The target is a PD(D/E)XK endonuclease domain-containing protein from Malikia spinosa, and the sequence here may be just one domain of it.

Target sequence: MMADTVSAIRESSMIKSGALGELAAMKHFLSLGYEAYTAVTDSSTYDIILAKDGQLLRVEVKTTAARSRNNKGWVVHLKRVRPNKTQNKIHPFDSSRIDLLAVYITPLDRVVIFEARNLQQRSTLSILDGQLATLS

Starting binder, a 93-residue minibinder: MKEIKIKVSAEEMIEAILNVPQGDVELHGFRAKDKNRIKYTEIDSKGNILTLEADIKEVKKIAEELMKHPENLSEYNKALLDVLLFVIKLAEQ

Predicted structure:
Amino acid sequence: MMADTVSAIRESSMIKSGALGELAAMKHFLSLGYEAYTAVTDSSTYDIILAKDGQLLRVEVKTTAARSRNNKGWVVHLKRVRPNKTQNKIHPFDSSRIDLLAVYITPLDRVVIFEARNLQQRSTLSILDGQLATLS
Amino acid sequence: MKEIKIKVSAEEMIEAILNVPQGDVELHGFRAKDKNRIKYTEIDSKGNILTLEADIKEVKKIAEELMKHPENLSEYNKALLDVLLFVIKLAEQ
């Protein structure tokens, strides 16, 4: 029976890079009273849709455990927000396609939220230890 | 643009959750309506909405039993059941 093979393929496509981050982000938003819906397919547009008070927000999730070279913060690669069908092109971050970026910092078990419009055209994001101390 | 709401058994809800990749579903998620009822919603690519509703205690029972043997679950299904149990935990507060 090929059912196990199909399930493994779908599993890989659904959670291939950031299952822990998506889980953490879901829990974070649910704790804040949002309805949260996760994308079933491996879409390049967004990972989570939030609903609250008649508003919808599109969320992309990134996971990091990478320290900056100076060891003063965490580094997140924003390299591309892919169009649905283009796999061979590198795209700068396009803030028009999502509303929020949720960053899960694995060693800290912590989710940090950014407004996507503030990240336009960036390829990386640094989250400094001092910034985290003030964000609670 | 249709919304269908169906009351189902806990077994039927769990089966639907664990088999979600089979169709034209774009988005899915859980929410508790209250401390007694759990909802599972699917939204397809055309915007059609299917919401299943079941007894929260019976769903919790099945989900916890499945998580006793995580070696029998895909990583995706473990993550889904973990979110489901978290939603139930919030409802119990």
């Amino acid at each position: 029976m090929m059912a196990d093979t199909v399930s493994a393929i779908r599993e890989s496509s659904m959670i291939k890079s950031g299952a822990l981050g998506e889980l953490a982000a879901m829990k974070h938003f649910l704790s804040l009273g949002y309805e949260a819906y996760t994308a079933v397919t491996d879409s390049s547009t967004y990972d989570i849709i939030l609903a609250k008070d008649g508003q919808l927000l599109r969320v992309e999730v990134k996971t990091t455990a990478a320290r900056s070279r100076n060891n003063k913060g965490w580094v997140v690669h924003l390299k591309r927000v892919r169009p649905n069908k283009t796999q061979n092109k590198i795209h700068p971050f396009d803030s028009s396609r999502i509303d929020l970026l949720a960053v899960y910092i694995t060693p800290l078990d912590r989710v940090v939220i950014f407004e996507a419009r503030n990240l336009q055209q960036r390829s990386t994001l640094s989250i400094l230890d001092g910034q985290l101390a003030t964000l609670s | 643009m249709k919304e269908i709401k169906i009351k189902v058994s806990a077994e039927e809800m769990i089966e639907a959750i664990l088999n979600v990749p089979q169709g034209d579903v774009e988005l899915h998620g859980f929410r508790a309506k209250d401390k007694n009822r759990i909802k599972y919603t699917e939204i397809d690519s055309k915007g059609n909405i299917l919401t299943l509703e079941a007894d929260i205690k019976e769903v919790k029972k099945i989900a916890e039993e499945l998580m006793k043997h995580p070696e029998n679950l895909s990583e995706y299904n473990k993550a889904l059941l973990d979110v489901l149990l978290f939603v139930i935990k919030l409802a119990e507060q």

The site spans a target helix bearing Leu23, Met26, Lys27 and Leu30, a strand running from Glu35 to Ala39, and nearby loops that include Arg10, Val40 and Tyr46. All structures and changes in binding below are computational predictions, with no measurement to confirm them. Every mutation is in the binder, and each mutant is compared with the parent sequence, the best design up to that point.

## Serine at position 83

Problem: What does V83S, in the binder's third helix, do to binding?

Solution: Computed binding goes down sharply. Val83 rests against the target's Leu23, whereas the serine mutant cannot be placed on the target reliably. A small, polar side chain is probably a poor partner for that leucine. Valine stays.

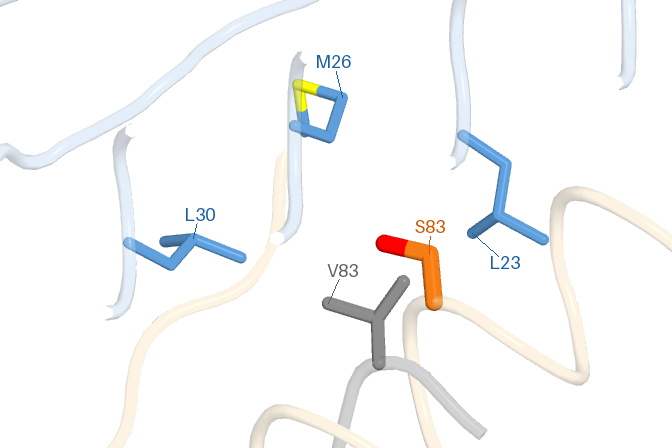
V83S beside the target's Leu23, Met26 and Leu30, with the old side chain gray, the new one orange and target residues blue. These views use one predicted model apiece and draw its polar contacts as dashes; the text counts only contacts that most of the models share.

## Glycine at position 21

Problem: How does the binder respond to the loop mutation P21G?

Solution: Computed binding goes up. Pro21 leans on the target's Arg10, while Gly21 forms a backbone hydrogen bond to the target's Ser12. The binder shifts, bringing its Leu18 against the target's Ile9 and its Leu80 against Leu23. Glycine's flexibility may let the loop settle in a way proline's ring prevents. This mutant becomes the parent sequence.

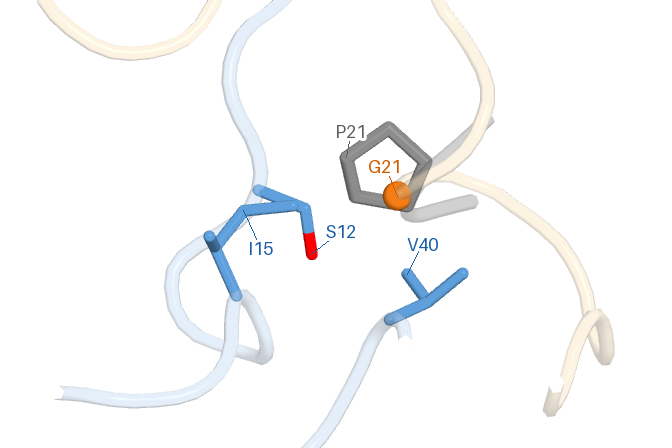
P21G near the target's Ser12, Ile15 and Val40, with the old binder overlaid on the new pose.

## Tyrosine at position 21

Problem: What happens with G21Y at the same loop position?

Solution: Computed binding drops steeply. Where Gly21 hydrogen-bonds to the target's Ser12, tyrosine leaves no dependable bound model. With glycine ahead of both proline and tyrosine, the likely explanation is that this spot has little room or needs a pliable backbone. Glycine remains.

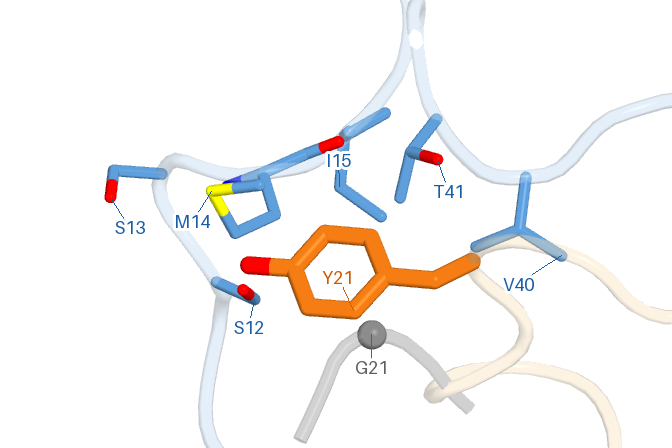
G21Y overlaid on the earlier pose, near the target's Ser12, Met14, Ile15 and Val40.

## Tyrosine at position 27

Problem: How does L27Y, in the binder's second strand, fare?

Solution: Computed binding rises. Leu27 lies against the target's Tyr37, Thr38 and Ala39. Tyrosine keeps these partners, extends to Ser44, Tyr46 and Ile49, and hydrogen-bonds to the backbone of Tyr46. A ring with a polar tip seems to suit this recess, covering its nonpolar surface while reaching the backbone beyond.

Elsewhere, the binder's Val83 gains the target's Met26, while its Ser74 loses a hydrogen bond to Glu11 and its Leu80 leaves Leu23. L27Y joins the parent sequence.

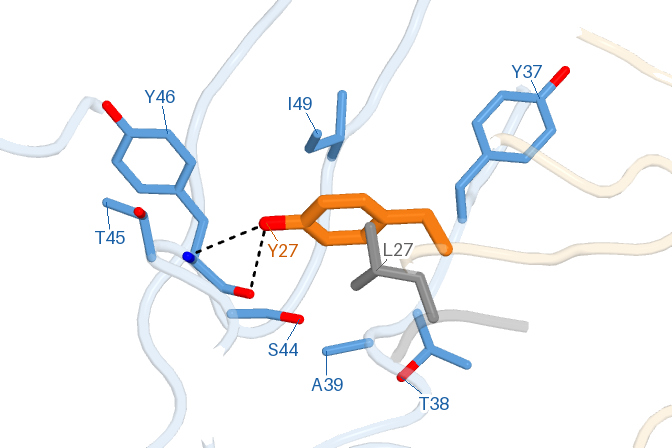
L27Y among the target's Tyr37, Thr38, Ala39, Ser44, Tyr46 and Ile49.

## Isoleucine at position 30

Problem: Does F30I, farther along that strand, make a difference?

Solution: Computed binding holds about level. Phenylalanine and isoleucine both only graze the target's Met26, Leu30 and Ala36, so either hydrophobic shape appears adequate. The parent sequence keeps Phe30.

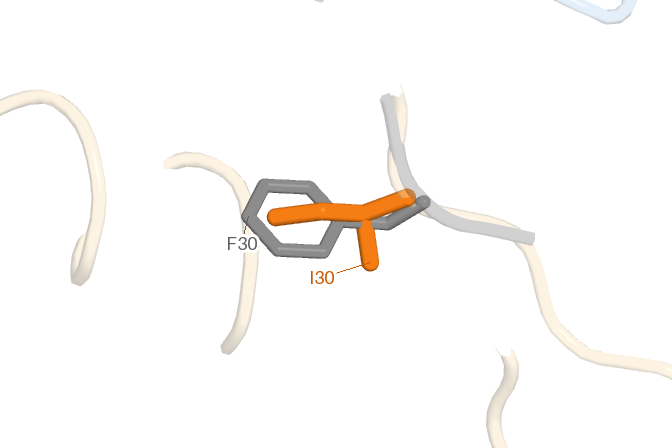
F30I with the old binder overlaid on the new pose and no target residue close enough to draw.

## Aspartate at position 46

Problem: What comes of reversing a loop charge with K46D?

Solution: Computed binding is essentially unchanged. Neither lysine nor aspartate makes lasting contact with the target, which probably explains why the charge matters so little. The binder's Leu80 regains the target's Leu23 without evident benefit. Lys46 is retained.

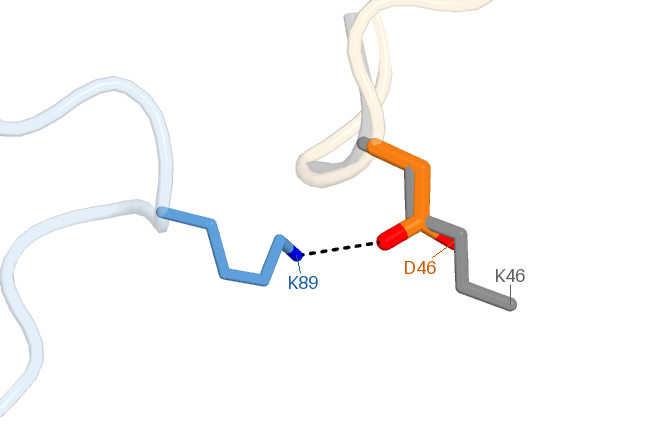
K46D and the target's Lys89, with the old binder overlaid on the new pose.

## Positions 27, 75 and 90

Problem: What if Y27S in the second strand is combined with E75M and L90Y in the third helix?

Solution: Computed binding falls a long way. In the parent sequence, Tyr27 fills its recess, Glu75 skims the target's Ile15, and Leu90 meets the target's Leu30. The mutant has no trustworthy placement. Losing the tyrosine ring is a plausible cause, but crowding at position 90 could also contribute, and the effects cannot be separated. None is kept.

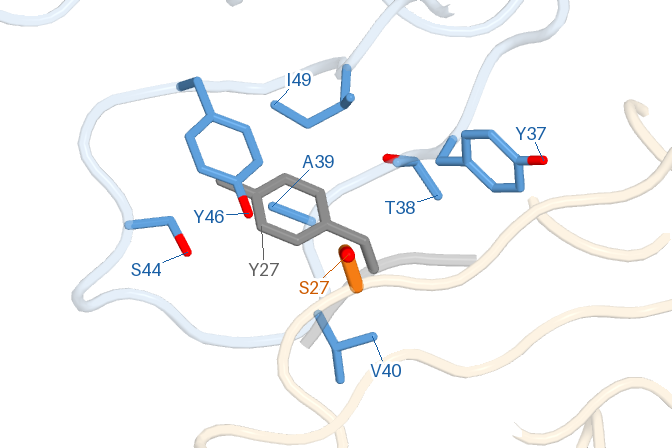
Y27S with the target's Tyr37, Thr38, Ala39, Ser44, Tyr46 and Ile49.

## Alanine at position 83

Problem: What is the effect of V83A in the third helix?

Solution: Computed binding goes down. Val83 touches the target's Leu23, Met26 and Lys27, but alanine reaches only Lys27. The binder's Phe30 picks up Met26, evidently without making up the loss. Together with the serine mutant, this suggests that position 83 needs nonpolar bulk: shrinking it costs something, and making it polar as well costs more. Valine stays.

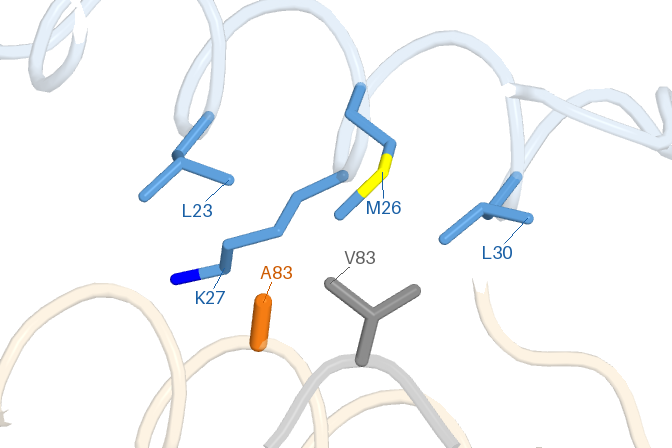
V83A facing the target's Leu23, Met26, Lys27 and Leu30.

## Proline at position 75

Problem: How does E75P, at the start of the third helix, affect binding?

Solution: Computed binding hardly moves. Glutamate's faint contact with the target's Ile15 gives way to an equally faint one with Leu20, and the binder's Leu80 again meets the target's Leu23. Proline is often tolerated in a helix's first turn, which may be why it does no harm. The parent sequence is unchanged.

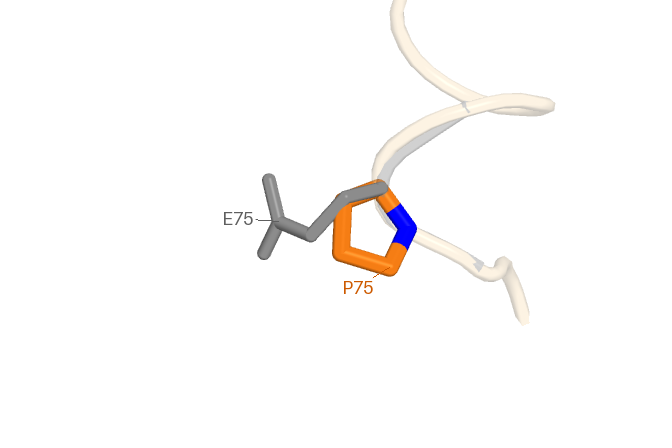
E75P with the old binder overlaid on the new pose and no target residue near enough to show.

## Positions 27, 31 and 76

Problem: What do the strand mutations Y27R and R31K do alongside Y76L in the third helix?

Solution: Computed binding goes down heavily. Arg27 preserves much of tyrosine's reach, including the hydrogen bond to the target's Tyr46 backbone, and adds one to Ser44, but loses Tyr37. Lys31 keeps the salt bridge to the target's Glu35 while giving up arginine's hydrogen bond to Tyr37. Leu76 brushes only the target's Ile15, where tyrosine also brushes Ala39 and Val40.

The binder's Ala79 also loses the target's Leu23, and its Val83 loses Met26 and Lys27, though its Asp82 gains Leu23. A looser hold on Tyr37 and the target helix may explain the drop, but no single mutation can be blamed. All are discarded.

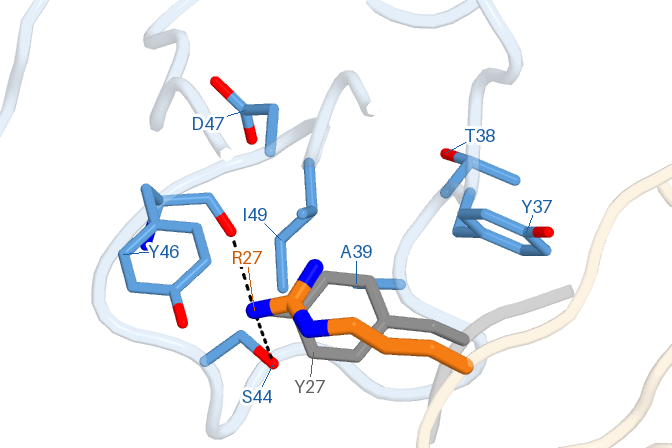
Y27R among the target's Tyr37, Thr38, Ala39, Ser44, Tyr46 and Ile49.

## Positions 20, 25 and 82

Problem: How do the loop mutations V20L and V25L fare together with D82W in the third helix?

Solution: The result is a large fall in computed binding. Both valines sit against the target's Val40, and Asp82 forms a salt bridge with the target's Lys27. The mutant yields no convincing bound arrangement. Longer side chains may crowd Val40, and tryptophan cannot supply the negative charge, so either could be responsible. The parent sequence stands.

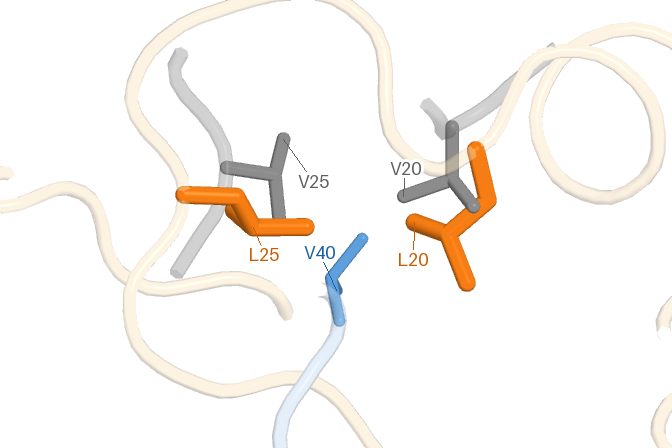
V20L and V25L overlaid on the earlier pose, next to the target's Val40.

## Positions 22, 28 and 45

Problem: What follows from H28F in the second strand, with Q22L and S45K in loops?

Solution: Computed binding goes up. Phe28 keeps histidine's backbone hydrogen bond to the target's Thr38 and its contacts with Thr38 and Val40, and also reaches Leu23 and Met26. A nonpolar ring plausibly fits better between the target's strand and helix. Gln22 and Ser45 have no steady partners, whereas Leu22 lies along the target's Arg10 and Lys45 lightly touches Thr41 and Ser43.

The binder's Phe30, Ser74 and Leu80 engage the target's Met26, Glu11 and Leu23 respectively, while its Val20 leaves Val40. The gain belongs to the group, and all three mutations enter the parent sequence.

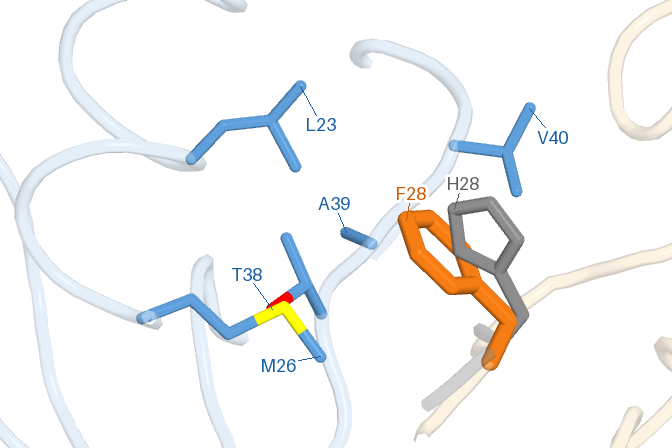
H28F among the target's Leu23, Met26, Thr38 and Val40, with the old binder overlaid on the new pose.

## Serine at position 22

Problem: What does the loop mutation L22S do by itself?

Solution: Computed binding stays much the same. Serine only grazes the target's Arg10 and Ser12, and the binder's Val83 slips off the target's Met26. Leucine's contact with Arg10 thus looks dispensable, suggesting that the previous gain owes more to H28F or S45K. Leu22 remains.

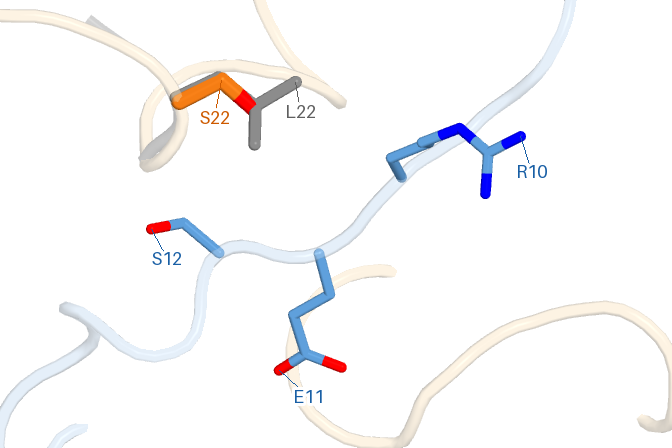
L22S beside the target's Arg10, Glu11 and Ser12.

## Aspartate at position 75

Problem: Does shortening a helix side chain with E75D matter?

Solution: Computed binding shows no real change. Both acids make only glancing contact with the target's Leu20. As with proline, the position seems too peripheral to have much influence. Glu75 stays.

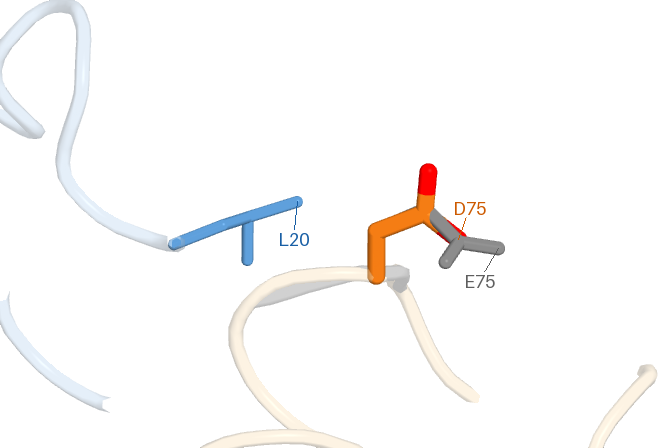
E75D near the target's Leu20.

## Positions 22, 28 and 86

Problem: What happens when L22E in the loop, F28A in the strand and F86H in the helix are made together?

Solution: Computed binding declines steeply. Glu22 loses the target's Arg10. Ala28 keeps the backbone hydrogen bond to the target's Thr38 but sheds the ring's contacts with Leu23, Met26, Thr38 and Val40. His86 stays against the target's Lys27, gains Leu30, and hydrogen-bonds to Ser31, which phenylalanine simply rests on.

The binder shifts, gaining contacts with the target's Val40 and Ser44 while its Phe30 leaves Met26 and its Ser74 leaves Glu11. The space vacated at position 28 is a likely cause, though F28A is not tested alone. None is carried forward.

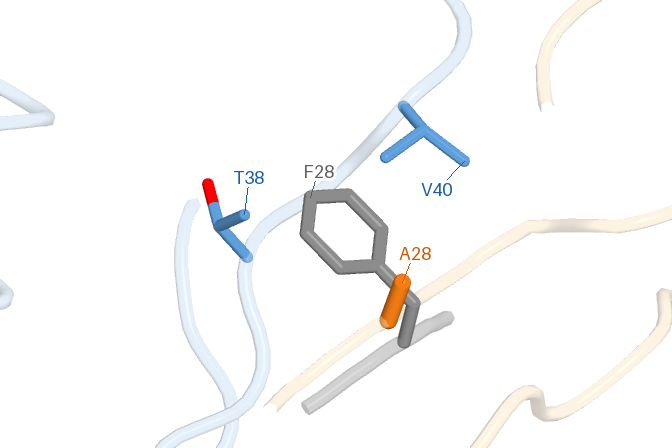
F28A near the target's Thr38 and Val40, with the old binder overlaid on the new pose.

## Lysine at position 80

Problem: How does the third helix respond to L80K?

Solution: Computed binding goes down sharply. Leu80 nestles against the target's Leu23, and with lysine no reliable complex emerges. That contact comes and goes in other mutants with little effect, so the trouble is more likely a charge in nonpolar surroundings, perhaps also disturbing the binder's own fold. Leucine stays.

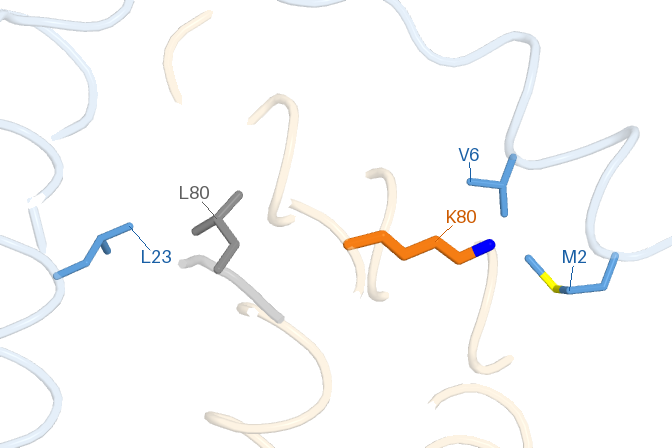
L80K overlaid on the earlier pose, with the target's Met2, Val6 and Leu23.

## What this target wants

The best design carries P21G, Q22L, L27Y, H28F and S45K. Its computed binding is far above the start's, and its interface is predicted with confidence.

Final sequence: MKEIKIKVSAEEMIEAILNVGLGDVEYFGFRAKDKNRIKYTEIDKKGNILTLEADIKEVKKIAEELMKHPENLSEYNKALLDVLLFVIKLAEQ

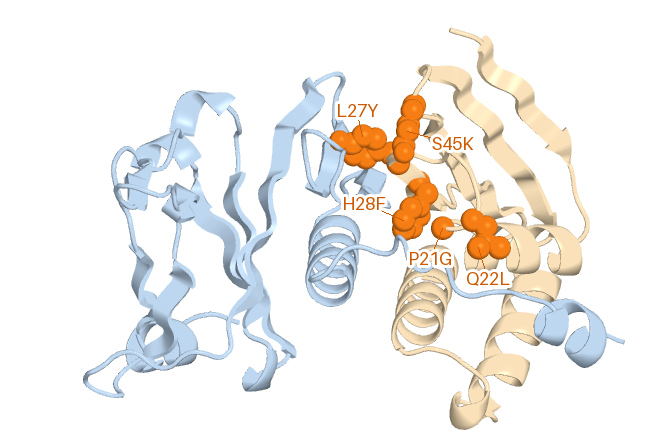
The final complex, with the target pale blue, the binder pale orange and side chains that differ from the start as orange spheres.

The predictions favor a binder strand that pairs with the target's, through backbone hydrogen bonds from Glu26 to the target's Val40 and from Phe28 to Thr38. They favor tyrosine at binder position 27, reaching the target's Tyr46 backbone, and flexible glycine at 21. Phenylalanine at 28, bridging to the target's Leu23 and Met26, also looks useful, though that evidence comes from combined mutations.

Against the target helix, the models prefer nonpolar side chains, especially the binder's Leu80 and Val83, with Phe86 and Leu90 alongside. Salt bridges from the binder's Arg31 to Glu35 and Asp82 to Lys27 flank the interface, although neither is tested alone. Binder positions 22, 30, 46 and 75 tolerate the single mutations tried. The predictions argue against bulk at 21, charge at 80, and a small or polar side chain at 83, and less directly against stripping the rings from 27 and 28.